# Design review: a nanobody against a phage tail assembly protein

The starting design is a 116-residue nanobody (VHH) directed at a phage tail assembly protein from Pseudomonadota. The target sequence may cover only one domain. All structures here are predicted, and the outcomes rest on computed assessments of their interfaces rather than on measurements.

Target: MENTTNQADDAAGLTEEEAARVEYTDDAVAVTLLEPLTFKASKLDDERTIERLVLPKKIKGKHLQAMDKAAGEMGKTLALLATLARIPVAAAGELDARDIDVAMKAVTPFLPKLPATGRY

Starting nanobody: QVQLQESGGGLVQAGGSLRLSCAASGNLDIFLAMGWYRQAPGKEREFVAGIRLFIPMYADSVKGRFTISRDNAKNTVYLQMNSLKPEDTAVYYCAALDYRNLNLYWGQGTQVTVSS

The predicted pose of the binder on its target:
Amino acid sequence: MENTTNQADDAAGLTEEEAARVEYTDDAVAVTLLEPLTFKASKLDDERTIERLVLPKKIKGKHLQAMDKAAGEMGKTLALLATLARIPVAAAGELDARDIDVAMKAVTPFLPKLPATGRY
Amino acid sequence: QVQLQESGGGLVQAGGSLRLSCAASGNLDIFLAMGWYRQAPGKEREFVAGIRLFIPMYADSVKGRFTISRDNAKNTVYLQMNSLKPEDTAVYYCAALDYRNLNLYWGQGTQVTVSS
Repeated sequence: MENTTNQADDAAGLTEEEAARVEYTDDAVAVTLLEPLTFKASKLDDERTIERLVLPKKIKGKHLQAMDKAAGEMGKTLALLATLARIPVAAAGELDARDIDVAMKAVTPFLPKLPATGRY
Repeated sequence: QVQLQESGGGLVQAGGSLRLSCAASGNLDIFLAMGWYRQAPGKEREFVAGIRLFIPMYADSVKGRFTISRDNAKNTVYLQMNSLKPEDTAVYYCAALDYRNLNLYWGQGTQVTVSS
């Protein structure tokens, strides 16, 4: 009986308009950006423009470790988002704030959670 | 060593309000999530409200009545409880999930009693 999980995801705060920009596949969450993002993956690479973030559903310890190098709640959030999306942290810092909000809400169900009961 | 300390519990009449506080001994930014649980006599400890990064979540039984918030400057998480009902009577526990080791830390609890 796991049908209550969808209510918890709706309570995480995506509006219908925001949810329309989010696609779930077997392995990933894809978020269509309100503001396309242009960046260089490294100083040797040409500029890239992306119109979507693609975030994994399987979030690993290495992704969480990305937060170690950043300070503050927003800094750690951007570090996590950058590593999940496979973009430089500086590029994640250029995302529209509304796109950061939707991307984090969309991927949050796949992060470690507080337990449903206190038995964990 | 992380320590969590709850405060703000007490006796209140139905329909009233209380604000619980959970002060952490260190910086909150090591916690992926912080939240509140409650345990009534003879029942298991149940989730009430949590905040994961900046996203709040609530148990269905408290939605619209309870609000969770953080004050990073004070290293404190709050639970504003409005429109209290006798069934909200419980010991309320603060919990925090450390993203570095996935340890779950618990406070000692604070009693909330709602009389009819």

Numbering is sequential along each chain, with no antibody scheme applied.

The nanobody sits across a helical surface and the target's C-terminal loop. On the helical side, binder D29 in CDR1 hydrogen-bonds to the backbone of target G72, while Y99 in CDR3 lies against target L64, M67 and K76. CDR2 covers target M104, K105 and T108, and framework residues R70 and N72 make polar contacts with target E73. The target's loop, from L111 onward, runs past binder L32, A33, L97, L102 and L104, then onto the framework around Y37.

Each trial is compared with the parent, the best design up to that point.

## 1. Position 99

Y to F at position 99 leaves predicted binding essentially unchanged. The CDR3 tyrosine hydrogen-bonds to target D68, K76 and the M67 backbone. Phenylalanine loses those bonds and the L64 contact, but its ring packs on M67, D68 and K76. Binder I30 and L97 gain contacts, while binder D29 comes near the like-charged target D68. The hydroxyl appears dispensable here, perhaps because the gains offset the losses. The parent is kept.

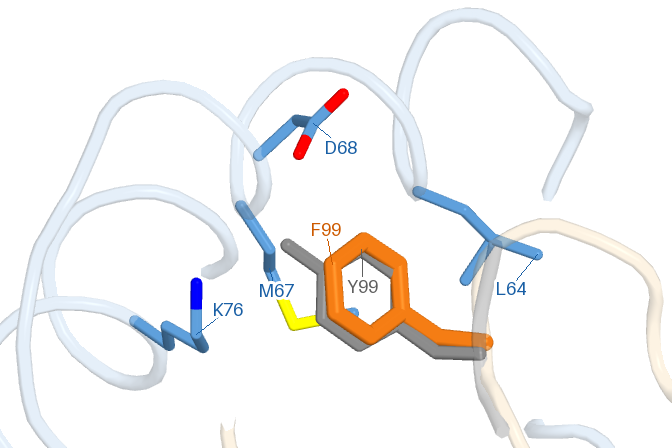
Y to F at position 99 beside target L64, M67, D68 and K76, with the old side chain gray, the new one orange and target residues blue. In every panel, a dashed line is a polar contact in that particular model; the text follows the consensus of the predictions, so the two can differ.

## 2. Positions 32, 99 and 102

L to P at position 32, Y to F at position 99 and L to E at position 102 together rank far worse. Both leucines, in CDR1 and CDR3, pack on target P112 in the parent, and neither replacement holds a steady contact. The pose shifts, leaving F99 against target L64 and P112. Since F99 alone is tolerated, losing the nonpolar cover around P112 is the likelier cause, though the two leucine mutations cannot be separated. None is retained.

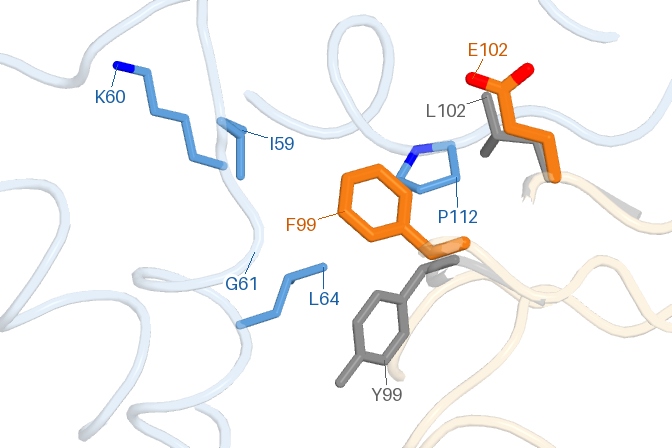
Y to F at position 99 and L to E at position 102, with the old binder laid onto the new pose, near target K60, L64 and P112.

## 3. Position 52

With R to E at position 52, the design ranks level with the parent. The CDR2 arginine hydrogen-bonds to the backbones of target T108 and P112 and packs on T108 and K113. Glutamate instead packs on L111 and K113 and forms a salt bridge with that lysine. One set of polar contacts seems to substitute for the other. The parent stays.

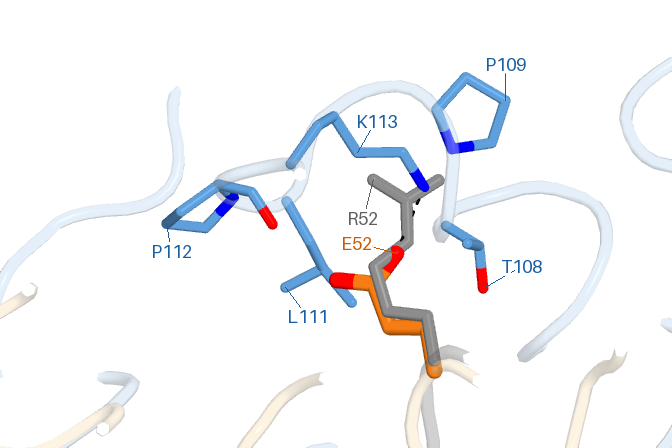
R to E at position 52 near target T108, L111, P112 and K113.

## 4. Position 52

R to V at position 52 scores about the same as the parent. Valine cannot make the arginine's hydrogen bonds and touches only target T108. Elsewhere, binder Y37 and F47 gain packing on target L114, and binder F54 on target T77. With positive, negative and small nonpolar residues faring alike, this position appears to need no particular charge. The mutation is not adopted here.

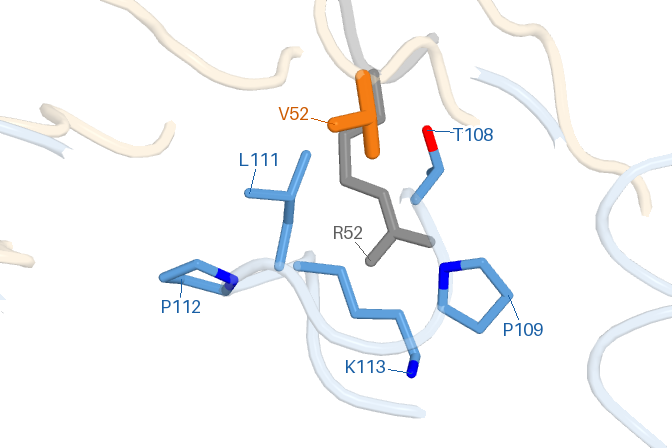
R to V at position 52 near target T108, L111, P112 and K113.

## 5. Positions 52, 53 and 99

The combination of R to I at position 52, L to V at position 53 and Y to L at position 99 ranks far lower. Binder I52 packs on target T108 and L111, and the shorter V53 trades target L111 for M104. L99 keeps target L64 and M67 but loses K76 and the tyrosine's hydrogen bonds. Given the tolerance seen at 52, shortening residue 53 or removing the ring at 99 is the more plausible cost, but neither is isolated. All are dropped.

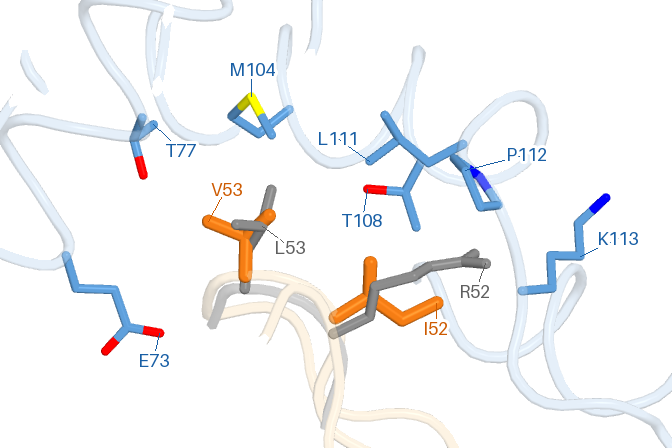
R to I at position 52 and L to V at position 53 near target M104, T108, L111 and P112.

## 6. Position 29

D to V at position 29 scores below the parent. The CDR1 aspartate hydrogen-bonds to the backbone of target G72, in a loop between helices, and packs on G72 and K76. Valine makes no lasting contact, although binder I30 now touches K76. An exposed backbone suits a short polar partner, which probably explains why a nonpolar one does less well. D29 stays.

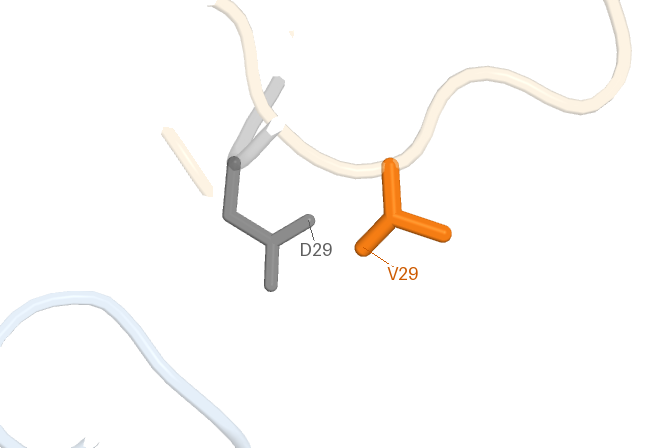
D to V at position 29, with the old binder laid onto the new pose and no target residue close enough to draw.

## 7. Position 29

After D to Y at position 29, the design is much less likely to bind, by the model. Tyrosine packs on target K76, but the G72 hydrogen bond is gone, as is the bond from binder R52 to the target P112 backbone. Added bulk apparently cannot replace the aspartate's well-placed polar group. The parent is kept.

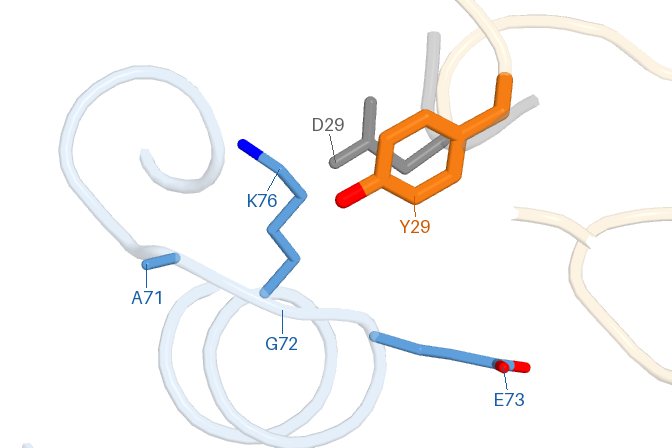
D to Y at position 29 beside target A71, G72, E73 and K76.

## 8. Position 102

L to W at position 102 ranks worse. The tryptophan keeps the leucine's contact with target P112 and also reaches L64, while the salt bridge between binder E44 and target R119 disappears. The large ring may disturb how the target's loop lies along the framework, so an extra local contact need not help overall. L102 remains.

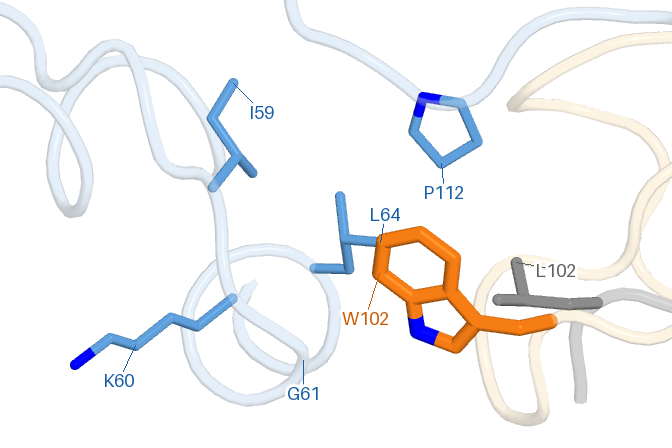
L to W at position 102 near target K60, G61, L64 and P112.

## 9. Positions 52, 57 and 104

Predicted binding is improved by R to V at position 52, M to N at position 57 and L to V at position 104. Binder V52 again touches only target T108, and CDR2 position 57 has no steady contact before or after. In CDR3, V104 packs on target L114 as well as P115, where leucine met only P115. Binder L32 gains target L111, Y37 gains L114 and F54 gains T77, while I55 loses T108.

Because V52 alone changes little, the gain probably involves the other mutations or the combination. A closer fit to the target's loop is plausible, but no single mutation can be credited. This design becomes the parent.

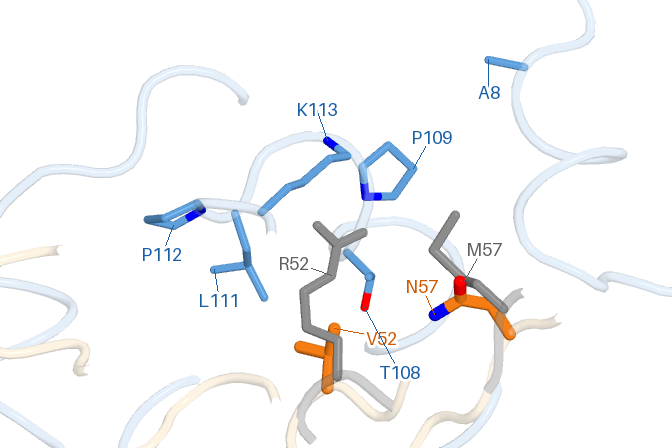
R to V at position 52 and M to N at position 57, with target A8, T108, P112 and K113 among the residues drawn.

## 10. Position 33

A to Q at position 33 ranks about the same as the new parent. Glutamine preserves the CDR1 alanine's packing on target L114 and adds a hydrogen bond to its backbone, and binder A95 also meets L114. The bond may only repay the cost of taking a polar group out of water. A33 is kept.

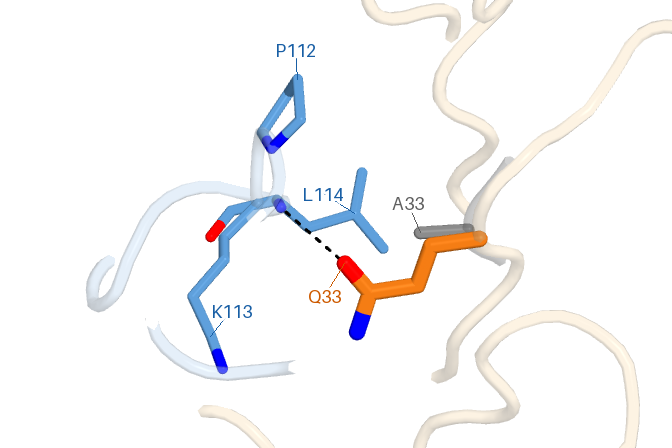
A to Q at position 33 beside target P112, K113 and L114.

## 11. Position 97

L to F at position 97 reduces predicted binding. In the parent, this CDR3 leucine lies along target P112, K113 and L114, whereas phenylalanine touches only P112. Binder L32 also loses target L111, L102 loses P112 and V104 loses P115. The rigid ring seems to hold the target's loop away from several neighbors at once. The mutation is discarded.

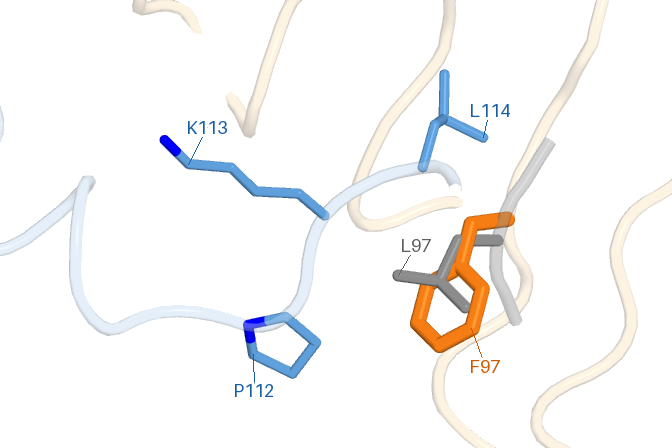
L to F at position 97 beside target P112, K113 and L114.

## 12. Position 56

P to K at position 56 scores above the parent. Neither residue steadily touches the target, so the contacts do not explain the result. Removing proline frees the backbone and might let CDR2 settle differently, but that is conjecture. K56 is carried forward in the new parent.

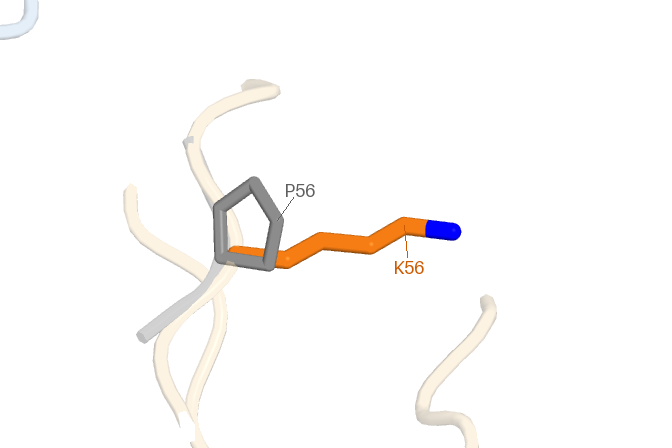
P to K at position 56, with no target residue close enough to draw.

## 13. Positions 33, 53 and 96

Together, A to F at position 33, L to I at position 53 and A to V at position 96 score far below the parent. Binder F33 meets target L111 and P112 instead of L114, while binder L32 loses those same two residues and moves to K76. I53 exchanges target M67 and T77 for M104, and position 96 only grazes L114 either way. Binder R100 gains target D68, but D29 loses its G72 bond. The new ring may crowd L32 out, although the mutations share the result. None is kept.

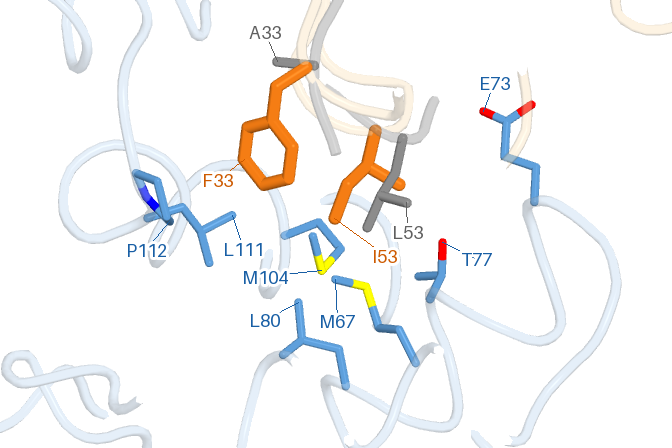
L to I at position 53 and A to F at position 33 near target M67, T77, M104, L111 and P112.

## 14. Position 32

L to A at position 32 sharply reduces predicted binding. Leucine packs on target L111 and P112, and alanine holds neither. The pose shifts, breaking the bond from binder D29 to target G72 and the packing of binder R70 on E73 and Y99 on L64. This isolated mutation suggests that L32 helps seat the whole nanobody, consistent with trial 2. The parent stays.

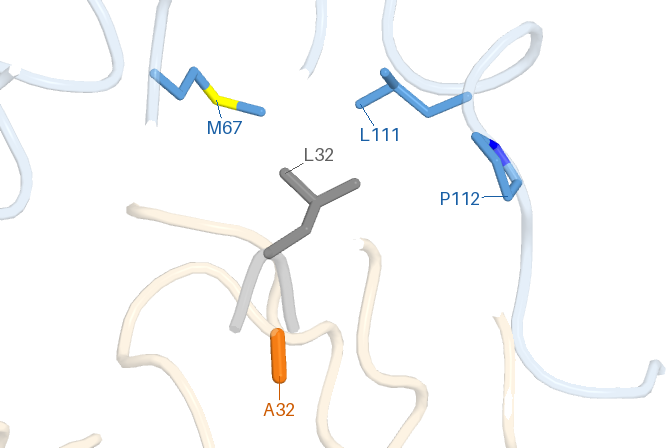
L to A at position 32 near target M67, L111 and P112.

## 15. Positions 29, 52 and 54

A design with D to Y at position 29, V to F at position 52 and F to N at position 54 ranks far lower. Binder Y29 has no steady contact, and F52 meets target M67 and L111 instead of T108. The parent's F54 lies on a largely nonpolar patch of target M74, T77, I100, D101 and M104; N54 leaves only a hydrogen bond from its backbone to E73. Binder L32, R70 and Y99 also lose contacts. Y29 is costly alone in trial 7, so the share owed to the others is uncertain. All are dropped.

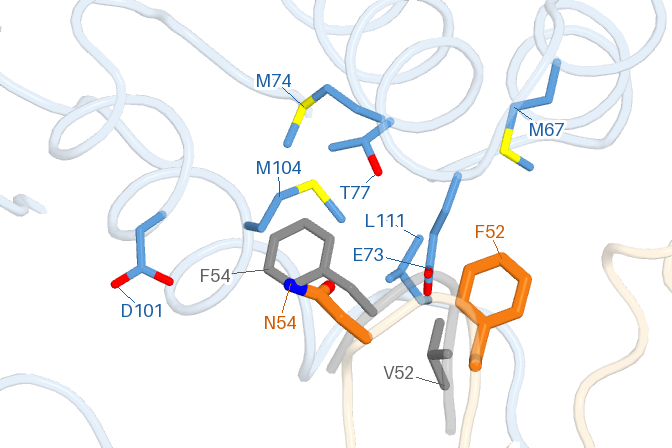
F to N at position 54 and V to F at position 52 near target M67, E73, M74, T77, M104 and L111.

## 16. Position 54

F to I at position 54 makes the design more likely to bind, by the model. Isoleucine keeps target M74, T77 and M104, gives up I100 and D101, and adds E73. Neighboring binder L53 trades target T77 for M104. A compact branched side chain may fit between these helices better than a flat ring while staying nonpolar. This design becomes the parent.

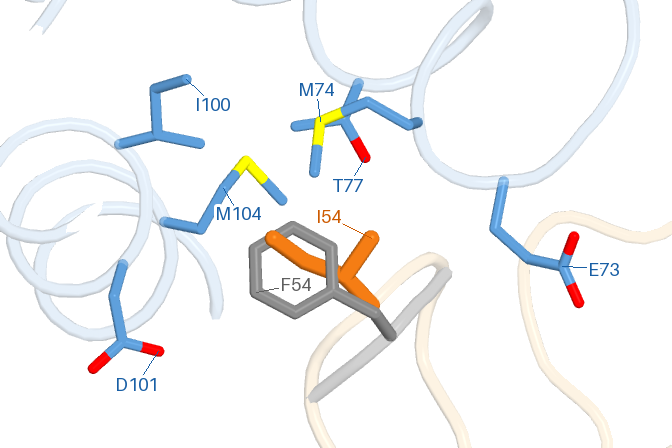
F to I at position 54 among target E73, M74, T77, I100, D101 and M104.

## 17. Position 29

D to P at position 29 ranks below the parent. Proline loses the aspartate's packing on target A71 and K76 and its G72 hydrogen bond. Binder I30 picks up K76, but L32 loses target L111, and the bonds from binder N72 to E73 and Y99 to the M67 backbone disappear. Every replacement tried here loses the G72 bond, supporting its role as an anchor. D29 is retained.

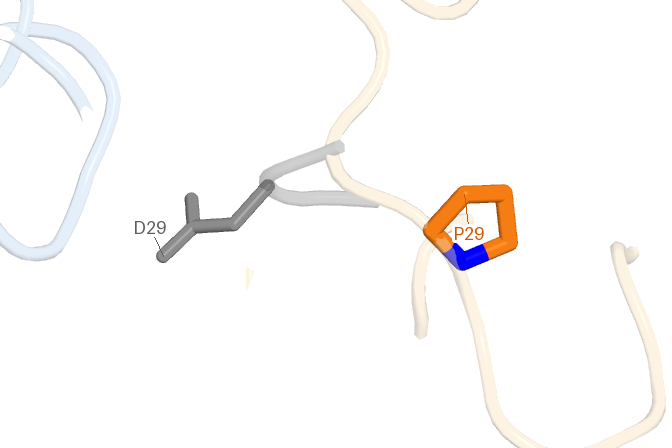
D to P at position 29, with the old binder laid onto the new pose and no target residue close enough to draw.

## The resulting design

The best design overall comes from trial 16 and carries V52, I54, K56, N57 and V104. It ranks far better than the start, and its interface is predicted with confidence.

Final nanobody: QVQLQESGGGLVQAGGSLRLSCAASGNLDIFLAMGWYRQAPGKEREFVAGIVLIIKNYADSVKGRFTISRDNAKNTVYLQMNSLKPEDTAVYYCAALDYRNLNVYWGQGTQVTVSS

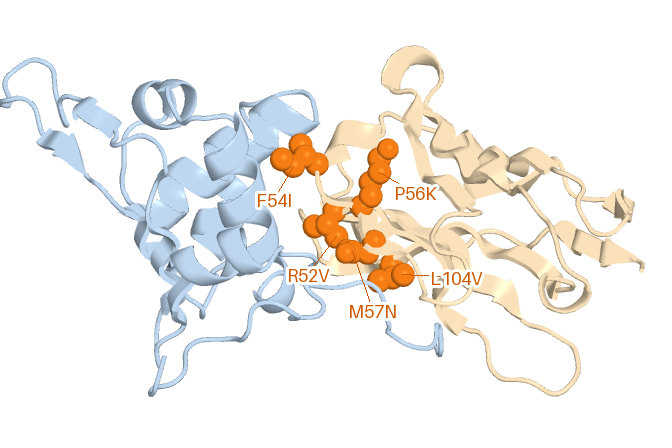
The whole final complex, with the target pale blue, the binder pale orange and side chains that differ from the start as orange spheres.

## What this target wants

Along the target's L111 to P115 loop, the predictions favor moderately sized aliphatic side chains: leucine at binder positions 32, 97 and 102, with V104 alongside in the best design. Shrinking 32, or placing a large ring at 97 or 102, is disfavored. Position 33 accepts alanine or glutamine, and framework Y37 and W106 continue the packing along the loop.

On the helical side, the predictions favor aspartate at binder 29 for the target G72 backbone, with valine, tyrosine and proline best avoided. Isoleucine at 54 is preferred to phenylalanine against target M74, T77 and M104. Binder 99 works with tyrosine or phenylalanine beside target M67 and K76, and the best design keeps L53 against target M67 and M104, with R70 and N72 paired to target E73.

Binder 52 tolerates arginine, glutamate or valine, and lysine is favored over proline at 56 without any steady contact. Above all, the predictions favor preserving the polar anchor at binder D29 and the nonpolar one at L32 together.